Side-chain substitutions in a minibinder against a bacterial spore coat protein

A loop proline marks the site on this bacterial spore coat protein, offering a nonpolar ring and a backbone carbonyl beside a leucine and a nearby helix. The binder is a helical protein of 69 residues. All structures and binding effects described here are model predictions, not experimental findings.

Target sequence: MDKVKLIEPYISFDQVEDGLKDIFESGQFTRGRNVLKFSEDLKAYTSAKHAFLVTSATTALTMCLKALGIVEGDDVLVSDFSFPATANVVEDMGARPIFVDVQRDSFNMCPEDLKTKITDNIKALIFVDALGSPSGIEAVMDICRQHNIPVIEDAACAIGSSSNGIKTGAIADMTCFSFHPRKLLCTGEGGAILTNLDKYADFLESKLMHGAKGTRGLGMDFLTYGYNYRMSEIQALLGHTQLAELDNIVRDRQKMYEAYCEQLIPLGFKAQKINAFCEHNIQSAVFTLPEAFEQVQFAKYLGENGIEATLGTYCLSGTTYYKNKYDDVQPNAWWLESNTITLPCHNNVDVGIVCDVIISYLAILKTV

Starting binder: SNFFMTVIRMLAKRVKNEKIFIKLVKLYIKFVQEAMKKGMTYDEAYEEAYKLLKEQVKKSGSPEFKNIF

Modelled complex:
């Protein structure tokens, strides 16, 4: 039996063939028309004032911390339910990640726990849009504003989502996207930084060009040091081609998630909760398991029946490295890591077949 | 819920054919959803759906459902 995968790419060679020919014929592989178009299309799509294309979400997050002037000894608040890059970029700066617990229903940062963790040494907050949902970001931003704490939105999973009519990219002080192969919009590897604030844009323009600003004689003038974290023309071609299709992809995924909900909620599964006036792109079709289900046994059963499945994401404070170093495991994120399941979601998934396998598992459940 | 799992365990004991078991559980959850649309709590819906499941199975007279209820 062919295995039903969690996700499949949404881009085809036919969509990019002519653009690839143009790149090769011109010889322009960097800083060309495709990078310009993708950045302009991202600004138009999100209504963000500025967009910068980078090599990954990890480099995007790193550049945001540098734009905030984060240094060794600073504390940075971080959503605890995420992929490790969110905390790792803070650790790499010599700063300390301060793990903020999440809500069990939304999977996003809990504003009540946040309030207990604000100190004078907090210099930034990274809000993770868990599994693609920005739900709850405004409450966190309101708290942070009261304390003059800038907010980085880790939207690695959340392109195409929105909250209160505002697309991710234009909500927080700075927003980071990922274009990794497992994302709805993929450039092989890639990322973006979006912001409405000129001061961050001015910093990023220079830093992403080795620190260049202006001219000296026939060359560039390097007013600071910086980096080459630039996206290539090939990657940007893939990016803007897929961005044109993104809303259709999101709508199809939302319909598939609804189809899962119709069959799974009566069985005791719980959907990821979103606030009113939020749109969730469904980057991951994640459910909280019924009490009778054990995650590892259930995922194994699905795999043996041809259905790829995995956890929702990770409790960062509970990883071996961070638990040993900081000893500050967050209980809701810890519970969620062991009590969520990601199910297949893409155009070749038959939700009915996946749900039939899930229902067959009910017959073999043992009395707890 | 205890009631939901009690129904599932009873069906699993009485129905050994996997396809028939899946068909009955799908019918059960369809009735759960219909009860929820009428404003019932999940606990109320699971009980109402079980009554409707028994009625539907008996009314159908289908040999695949023989001796379940």
């Amino acid at each position: 039996m062919d295995k039903v995968k969690l996700i499949e790419p949404y881009i085809s060679f036919d969509q990019v063939e002519d653009g690839l020919k143009d790149i090769f014929e011109s010889g322009q592989f960097t800083r060309g028309r495709n990078v310009l178009k993708f950045s302009e299309d991202l600004k138009a799509y999100t209504s963000a004032k500025h967009a910068f294309l980078v090599t990954s979400a990890t480099t995007a997050l790193t550049m945001c911390l540098k734009a905030l002037g984060i240094v060794e000894g600073d504390d940075v608040l971080v959503s605890d339910f995420s992929f490790p890059a969110t905390a790792n970029v803070v650790e790499d700066m010599g700063a300390r990640p301060i793990f903020v617990d999440v809500q069990r229903d939304s999977f996003n940062m809990c504003p009540e726990d946040l309030k207990t963790k604000i100190t004078d040494n907090i210099k930034a907050l990274i809000f993770v849009d868990a599994l693609g949902s920005p739900s709850g970001i405004e409450a966190v931003m309101d708290i942070c504003r009261q304390h003059n704490i800038p907010v980085i939105e880790d939207a690695a999973c959340a392109i195409g989502s929105s909250s209160n009519g505002i697309k991710t990219g234009a909500i927080a002080d700075m927003t980071c996207f990922s274009f990794h192969p497992r994302k709805l919009l993929c450039t092989g590897e890639g990322g973006a930084i979006l912001t409405n604030l000129d001061k961050y844009a001015d910093f990023l323009e220079s830093k992403l060009m080795h620190g260049a600003k202006g001219t000296r004689g026939l060359g560039m003038d390097f007013l600071t040091y910086g980096y080459n974290y630039r996206m290539s023309e090939i990657q940007a071609l893939l990016g803007h081609t897929q961005l044109a299709e993104l809303d259709n992809i999101v709508r199809d995924r939302q319909k598939m998630y609804e189809a899962y909900c119709e069959q799974l909620i009566p069985l005791g599964f719980k959907a990821q909760k979103i606030n009113a006036f939020c749109e969730h792109n469904i980057q991951s079709a994640v459910f909280t398991l019924p009490e009778a289900f054990e995650q590892v046994q259930f995922a194994k059963y699905l795999g043996e029946n041809g259905i790829e499945a995995t956890l929702g994401t990770y409790c960062l404070s509970g990883t071996t490295y961070y638990k040993n170093k900081y000893d500050d495991v967050q209980p809701n994120a810890w519970w969620l890591e062991s009590n969520t399941i990601t199910l297949p979601c893409h155009n070749n998934v038959d939700v009915g077949i996946v749900c039939d396998v899930i229902i067959s598992y009910l017959a073999i459940l043992k009395t707890v | 819920s205890n009631f939901f799992m009690t129904v599932i365990r009873m069906l699993a004991k009485r129905v050994k054919n996997e396809k028939i078991f899946i068909k009955l559980v799908k019918l059960y959850i369809k009735f759960v959803q219909e009860a929820m649309k009428k404003g019932m709590t999940y606990d109320e819906a699971y009980e109402e759906a079980y009554k409707l499941l028994k009625e539907q199975v008996k009314k159908s007279g289908s040999p695949e459902f023989k001796n379940i209820f």

The target's loop carries P266 and L267, preceded by helical E262, Q263 and I265. Another helical stretch presents D356, I359, L362 and A363. Binder helix 2 spans both regions, while helix 1 meets L267, L362 and A363, and helix 3 meets I265 and P266. Each round modifies the template, meaning the best design so far.

Round 1. I29->V with Q33->K, both in binder helix 2, leaves the prediction essentially unchanged. The shorter V29 keeps the target's P266 and L267 but loses Q263. K33 trades a hydrogen bond to the backbone of target E262 for a salt bridge with that residue, and binder V32 loses its packing on P266. The new charge pair may offset the lost contacts. The starting design remains the template.

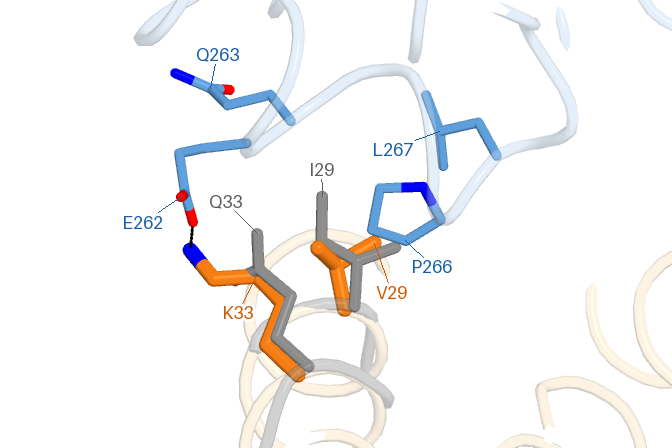
I29->V and Q33->K beside target E262, Q263, P266 and L267, with old side chains in gray, new ones in orange and target residues in blue. Only one of the repeated predictions is pictured each time, with dashes for its possible hydrogen bonds; only those that persist from model to model count as bonds in the text.

Round 2. Y42->L, in helix 3, is favored by the calculation. The tyrosine packs against target I265, whereas the leucine only grazes I265 and P266. Elsewhere, binder F4 gains packing on target L362. The lighter local contact does not itself explain the gain, though a wholly nonpolar side chain may suit this spot better. L42 enters the template.

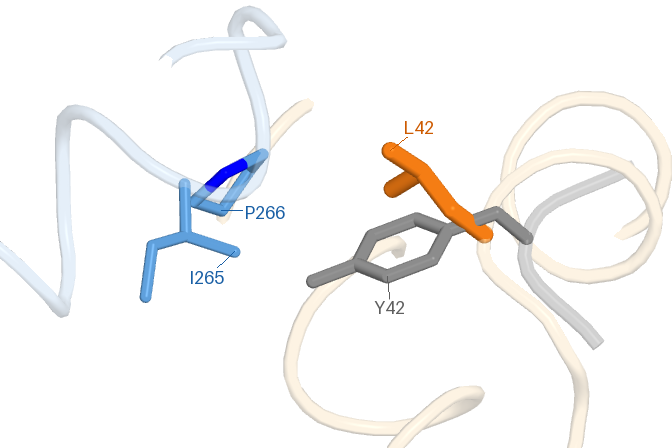
Y42->L beside target I265 and P266.

Round 3. I8->T with R9->E, in helix 1, underperforms in silico. I8 rests on the target's L362, which the smaller, polar threonine hardly reaches. R9 hydrogen-bonds to the backbone of target K366, while E9 instead bonds to and packs against T367. Binder I29 also loses Q263. Reduced hydrophobic cover of L362 is a plausible cause, but the substitutions are not tested separately. Neither is kept.

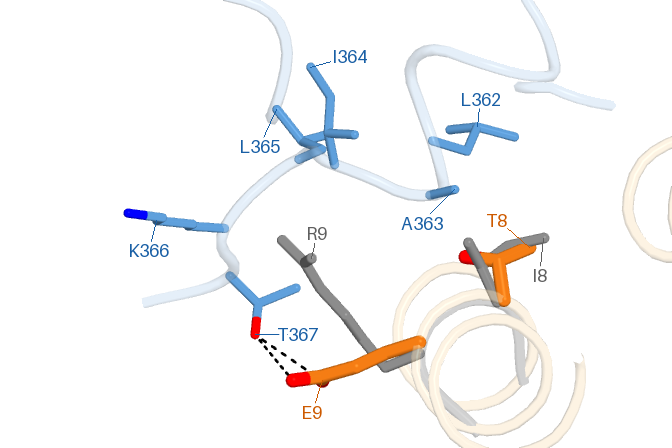
I8->T and R9->E along the target stretch from L362 to T367.

Round 4. E18->K with Q33->N, in helix 2, comes out ahead in the prediction. Position 18 packs on target S360 before and after. The shorter N33 preserves the hydrogen bond to the E262 backbone but gives up packing on E262 and P266. Binder I22 gains S360, and I29 exchanges Q263 for I359. The helix may settle better, or reversing the charge may suit the vicinity of the target's acidic D356. Neither substitution can be credited alone, and both are carried forward.

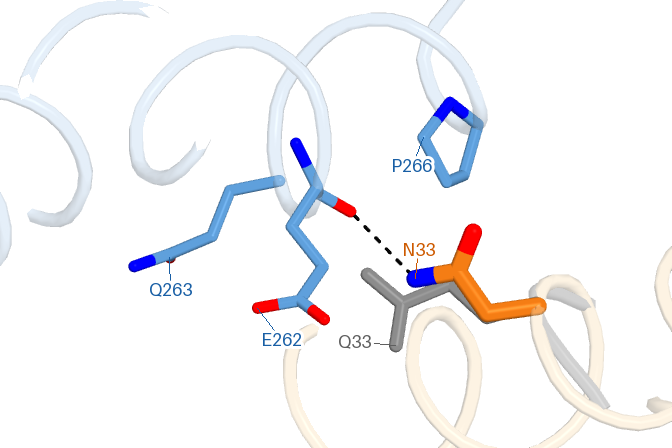
Q33->N beside target E262, Q263 and P266.

Round 5. For Y46->F, in helix 3, the predicted effect is strongly negative. Y46 packs on target P266 and hydrogen-bonds to its backbone. Phenylalanine lacks the hydroxyl, so it cannot make that bond, and its ring is left just brushing the proline. Because only the hydroxyl is removed, the result suggests that a donor to this backbone carbonyl anchors helix 3. The template retains Y46.

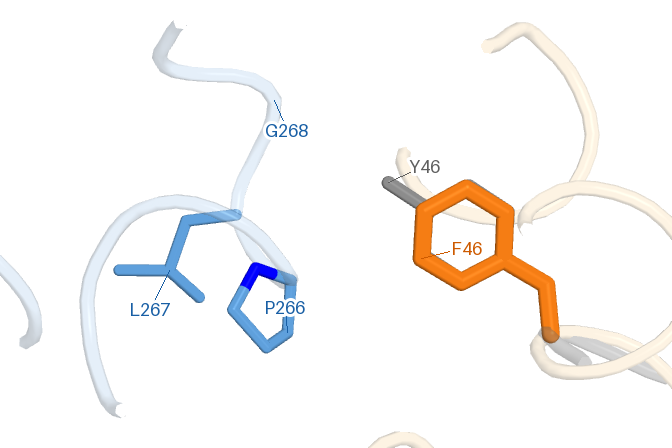
Y46->F beside target P266, L267 and G268.

Round 6. L42->F makes no appreciable difference in silico. The aromatic ring restores packing on target I265, where leucine makes only slight contact with I265 and P266. Closer contact with I265 therefore appears to add little. Since phenylalanine matches leucine and leucine outperforms tyrosine, the tyrosine's drawback may be its hydroxyl rather than its ring. L42 stays.

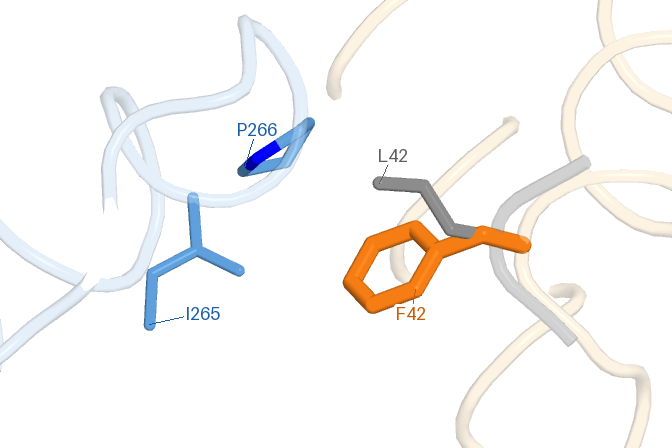
L42->F beside target I265 and P266.

Round 7. The calculation disfavors M36->Y, in helix 2. The methionine lies at the fringe of target P266, and the tyrosine makes no persistent target contact. Farther along the helix, binder I22 loses S360 and I29 loses I359. These distant losses suggest that the bulky ring, less adaptable than methionine, shifts how the helix sits. The substitution is discarded.

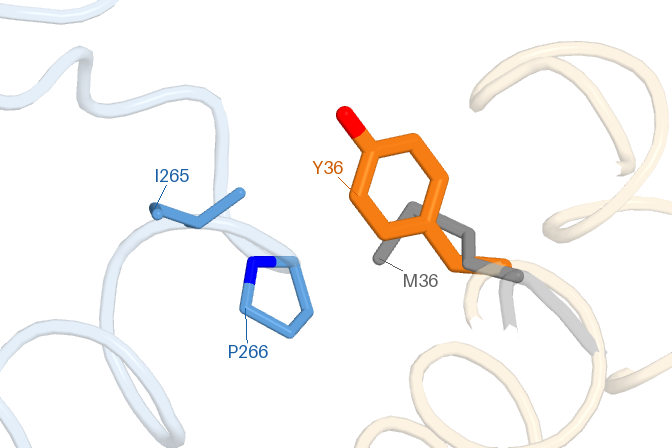
M36->Y near target I265 and P266.

Round 8. F21->L in helix 2, together with L42->K in helix 3, falls far behind in the prediction. In the template, F21 covers the target's I359, L362 and A363, and L42 lies near I265 and P266. The variant cannot be placed reliably on the target, so its contacts are unknown. Shrinking the aromatic side chain or putting a charge beside nonpolar residues could each be responsible. The template is unchanged.

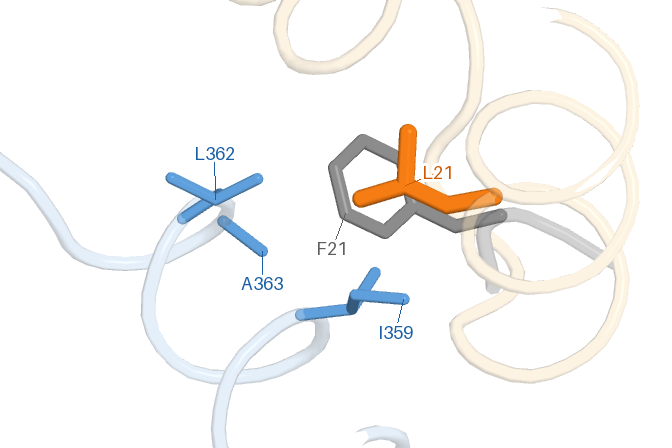
F21->L with target I359, L362 and A363.

Round 9. R9->L in helix 1 with I22->L in helix 2 is disfavored by the calculation. Position 9 is marginal in both designs, skimming target T367 as arginine and K366 as leucine. L22 keeps D356 and I359 but loses S360, as does binder K18. Isoleucine's branching may fit this face of the target helix better, although a cost from replacing the arginine cannot be excluded. Both substitutions are dropped.

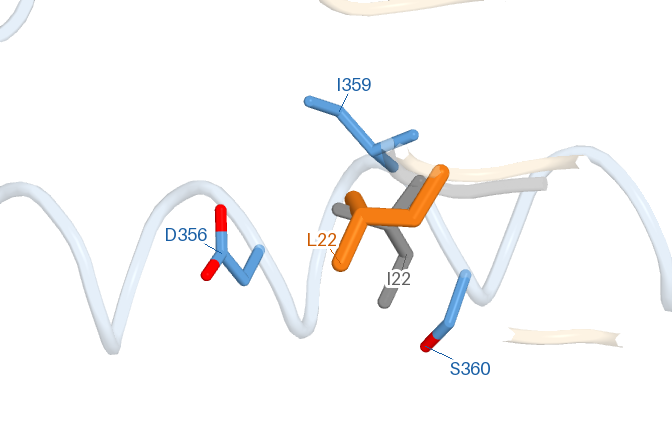
I22->L beside target D356, I359 and S360.

Round 10. The predicted effect of A12->R in helix 1 with K18->S in helix 2 is negative. R12 retains the alanine's packing on target A363 and adds a hydrogen bond to the L365 backbone. The short S18 no longer reaches S360, and binder F21 loses I359. The added bond evidently does not compensate, whether the cost comes from crowding at position 12 or from losing the lysine. A12 and K18 remain.

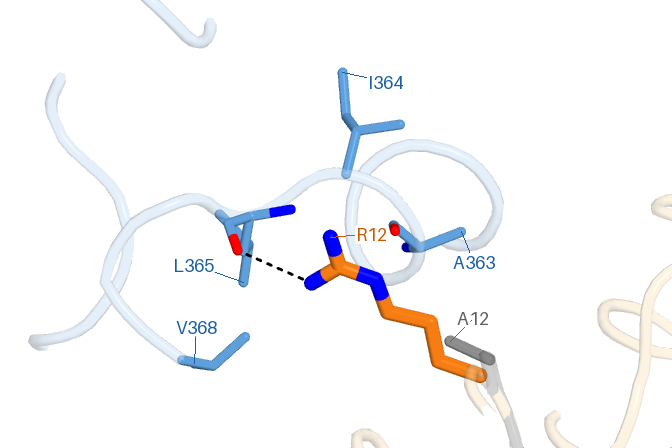
A12->R beside target A363, I364, L365 and V368.

Round 11. F4->L in helix 1 with Y46->W in helix 3 outperforms the template in silico. L4 keeps target L267 but releases L362. W46 no longer packs on P266, yet it preserves the backbone hydrogen bond, with its indole NH available in place of the hydroxyl. Binder L42 now packs on P266, while F21 loses L362, and K18 and I22 lose S360. With so much packing lost, the contacts do not readily explain the gain, and neither substitution is isolated. Both join the template.

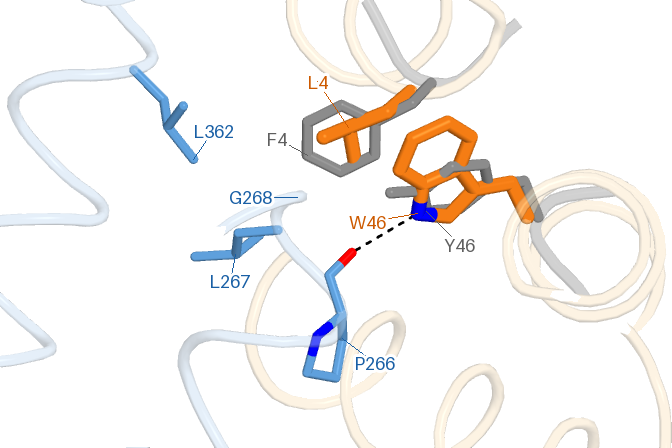
F4->L and Y46->W beside target P266, L267, G268 and L362.

Round 12. L4->Y with I29->K is heavily disfavored by the calculation. Y4 still packs on target L267 and adds a hydrogen bond to its backbone. K29 bonds to Q263 and keeps packing on Q263, P266 and L267, but loses I359. Among the binder's other residues, K18 gains S360, F21 gains L362 and W46 gains G268, while M5 loses L365, I22 loses D356 and L42 loses P266. Burying a charge among nonpolar residues at position 29 probably costs more than the new bonds return, though Y4 may contribute. Neither is adopted.

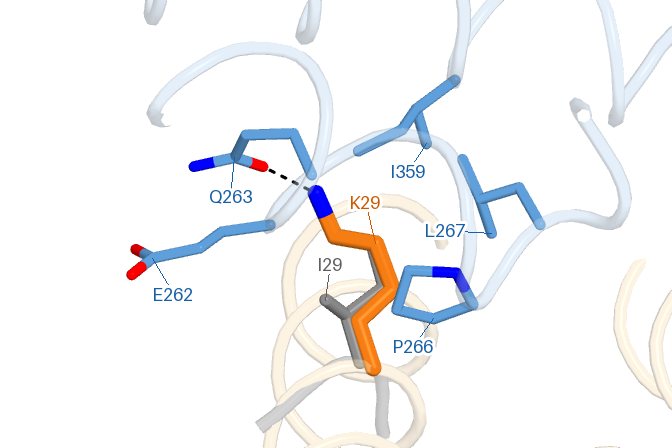
I29->K among target E262, Q263, P266, L267 and I359.

Round 13. With R9->K, the predicted effect is neutral. The arginine only grazes target V368, the lysine has no lasting target contact, and binder F21 regains L362. An exchange that conserves charge at the rim of the interface would be expected to matter little. R9 is retained.

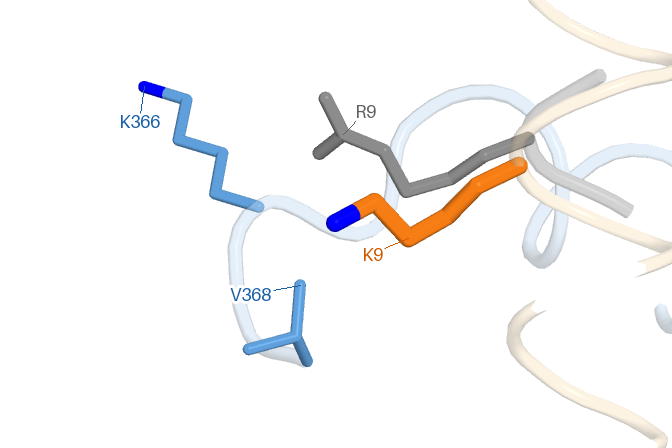
R9->K near target K366 and V368.

Round 14. I8->F comes out level with the template in the prediction. The larger ring keeps target L362 and extends to L267. Binder F21 also gains L362, but L42 loses P266, so gains and losses may cancel. The position appears to accommodate either hydrophobic side chain, and I8 stays.

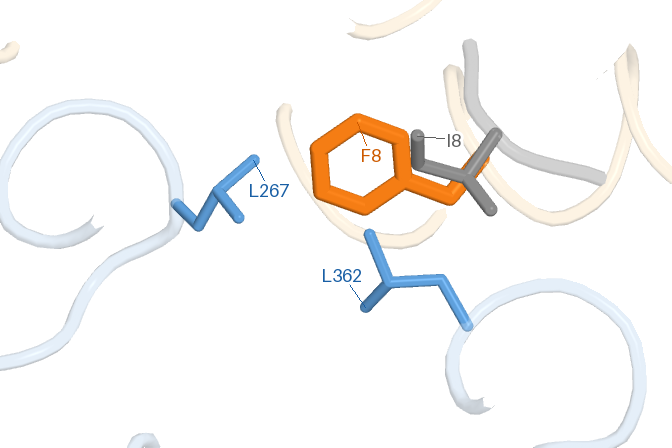
I8->F beside target L267 and L362.

Round 15. The calculation is indifferent to F31->L, in helix 2. Neither side chain makes sustained contact with the target, and the exchange preserves nonpolar character, which probably accounts for the result. The template keeps F31.

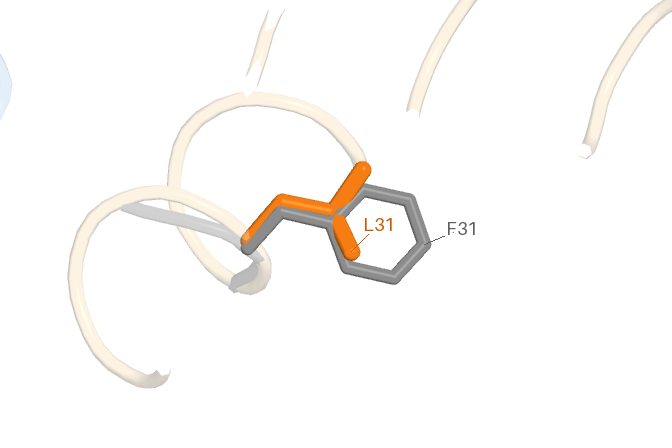
F31->L, with no target residue close enough to be drawn.

The best design is the round 11 template, which carries F4->L, E18->K, Q33->N, Y42->L and Y46->W. It comes out far ahead of the starting binder in the prediction, and its interface is modelled with confidence.

Final binder: SNFLMTVIRMLAKRVKNKKIFIKLVKLYIKFVNEAMKKGMTLDEAWEEAYKLLKEQVKKSGSPEFKNIF

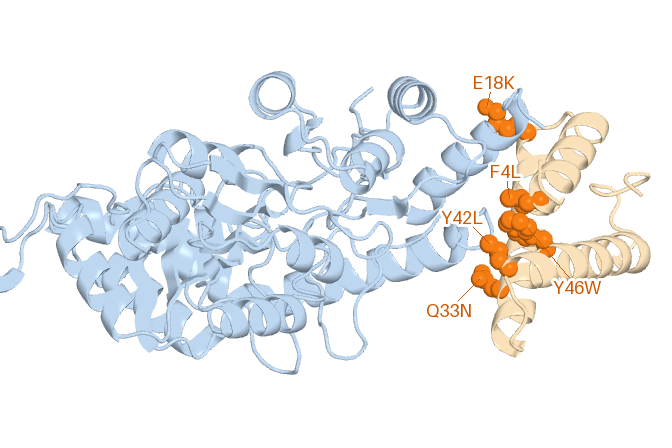
The final complex, with the target in pale blue, the binder in pale orange and side chains that differ from the start as orange spheres.

The predictions favor a mostly hydrophobic binding face with a few well-placed polar groups. The clearest requirement is a side chain at binder position 46 that donates a hydrogen bond to the target's P266 backbone, as tyrosine and tryptophan do. The best design also bonds N33 to the E262 backbone and pairs K26 with D356, although K26 is never varied.

Helix 2 carries most of the packing. F21, I22 and V25 gather on target I359, V32 rests on P266, and I29 links I359 with P266 and L267. From helix 1, L4 covers L267, M5 meets A292 and L365, isoleucine or phenylalanine at position 8 covers L362, and the small A12 faces A363. Position 42 does best with leucine or phenylalanine, while positions 9 and 31 tolerate conservative exchanges.

The calculation argues against removing the donor at position 46 or placing tyrosine at 36. Less certainly, since the evidence comes from paired substitutions, it disfavors lysine at 29 or 42, a smaller side chain at 21 and a small polar one at 8. New hydrogen bonds do not bring better predicted binding in the variants that also lose hydrophobic packing.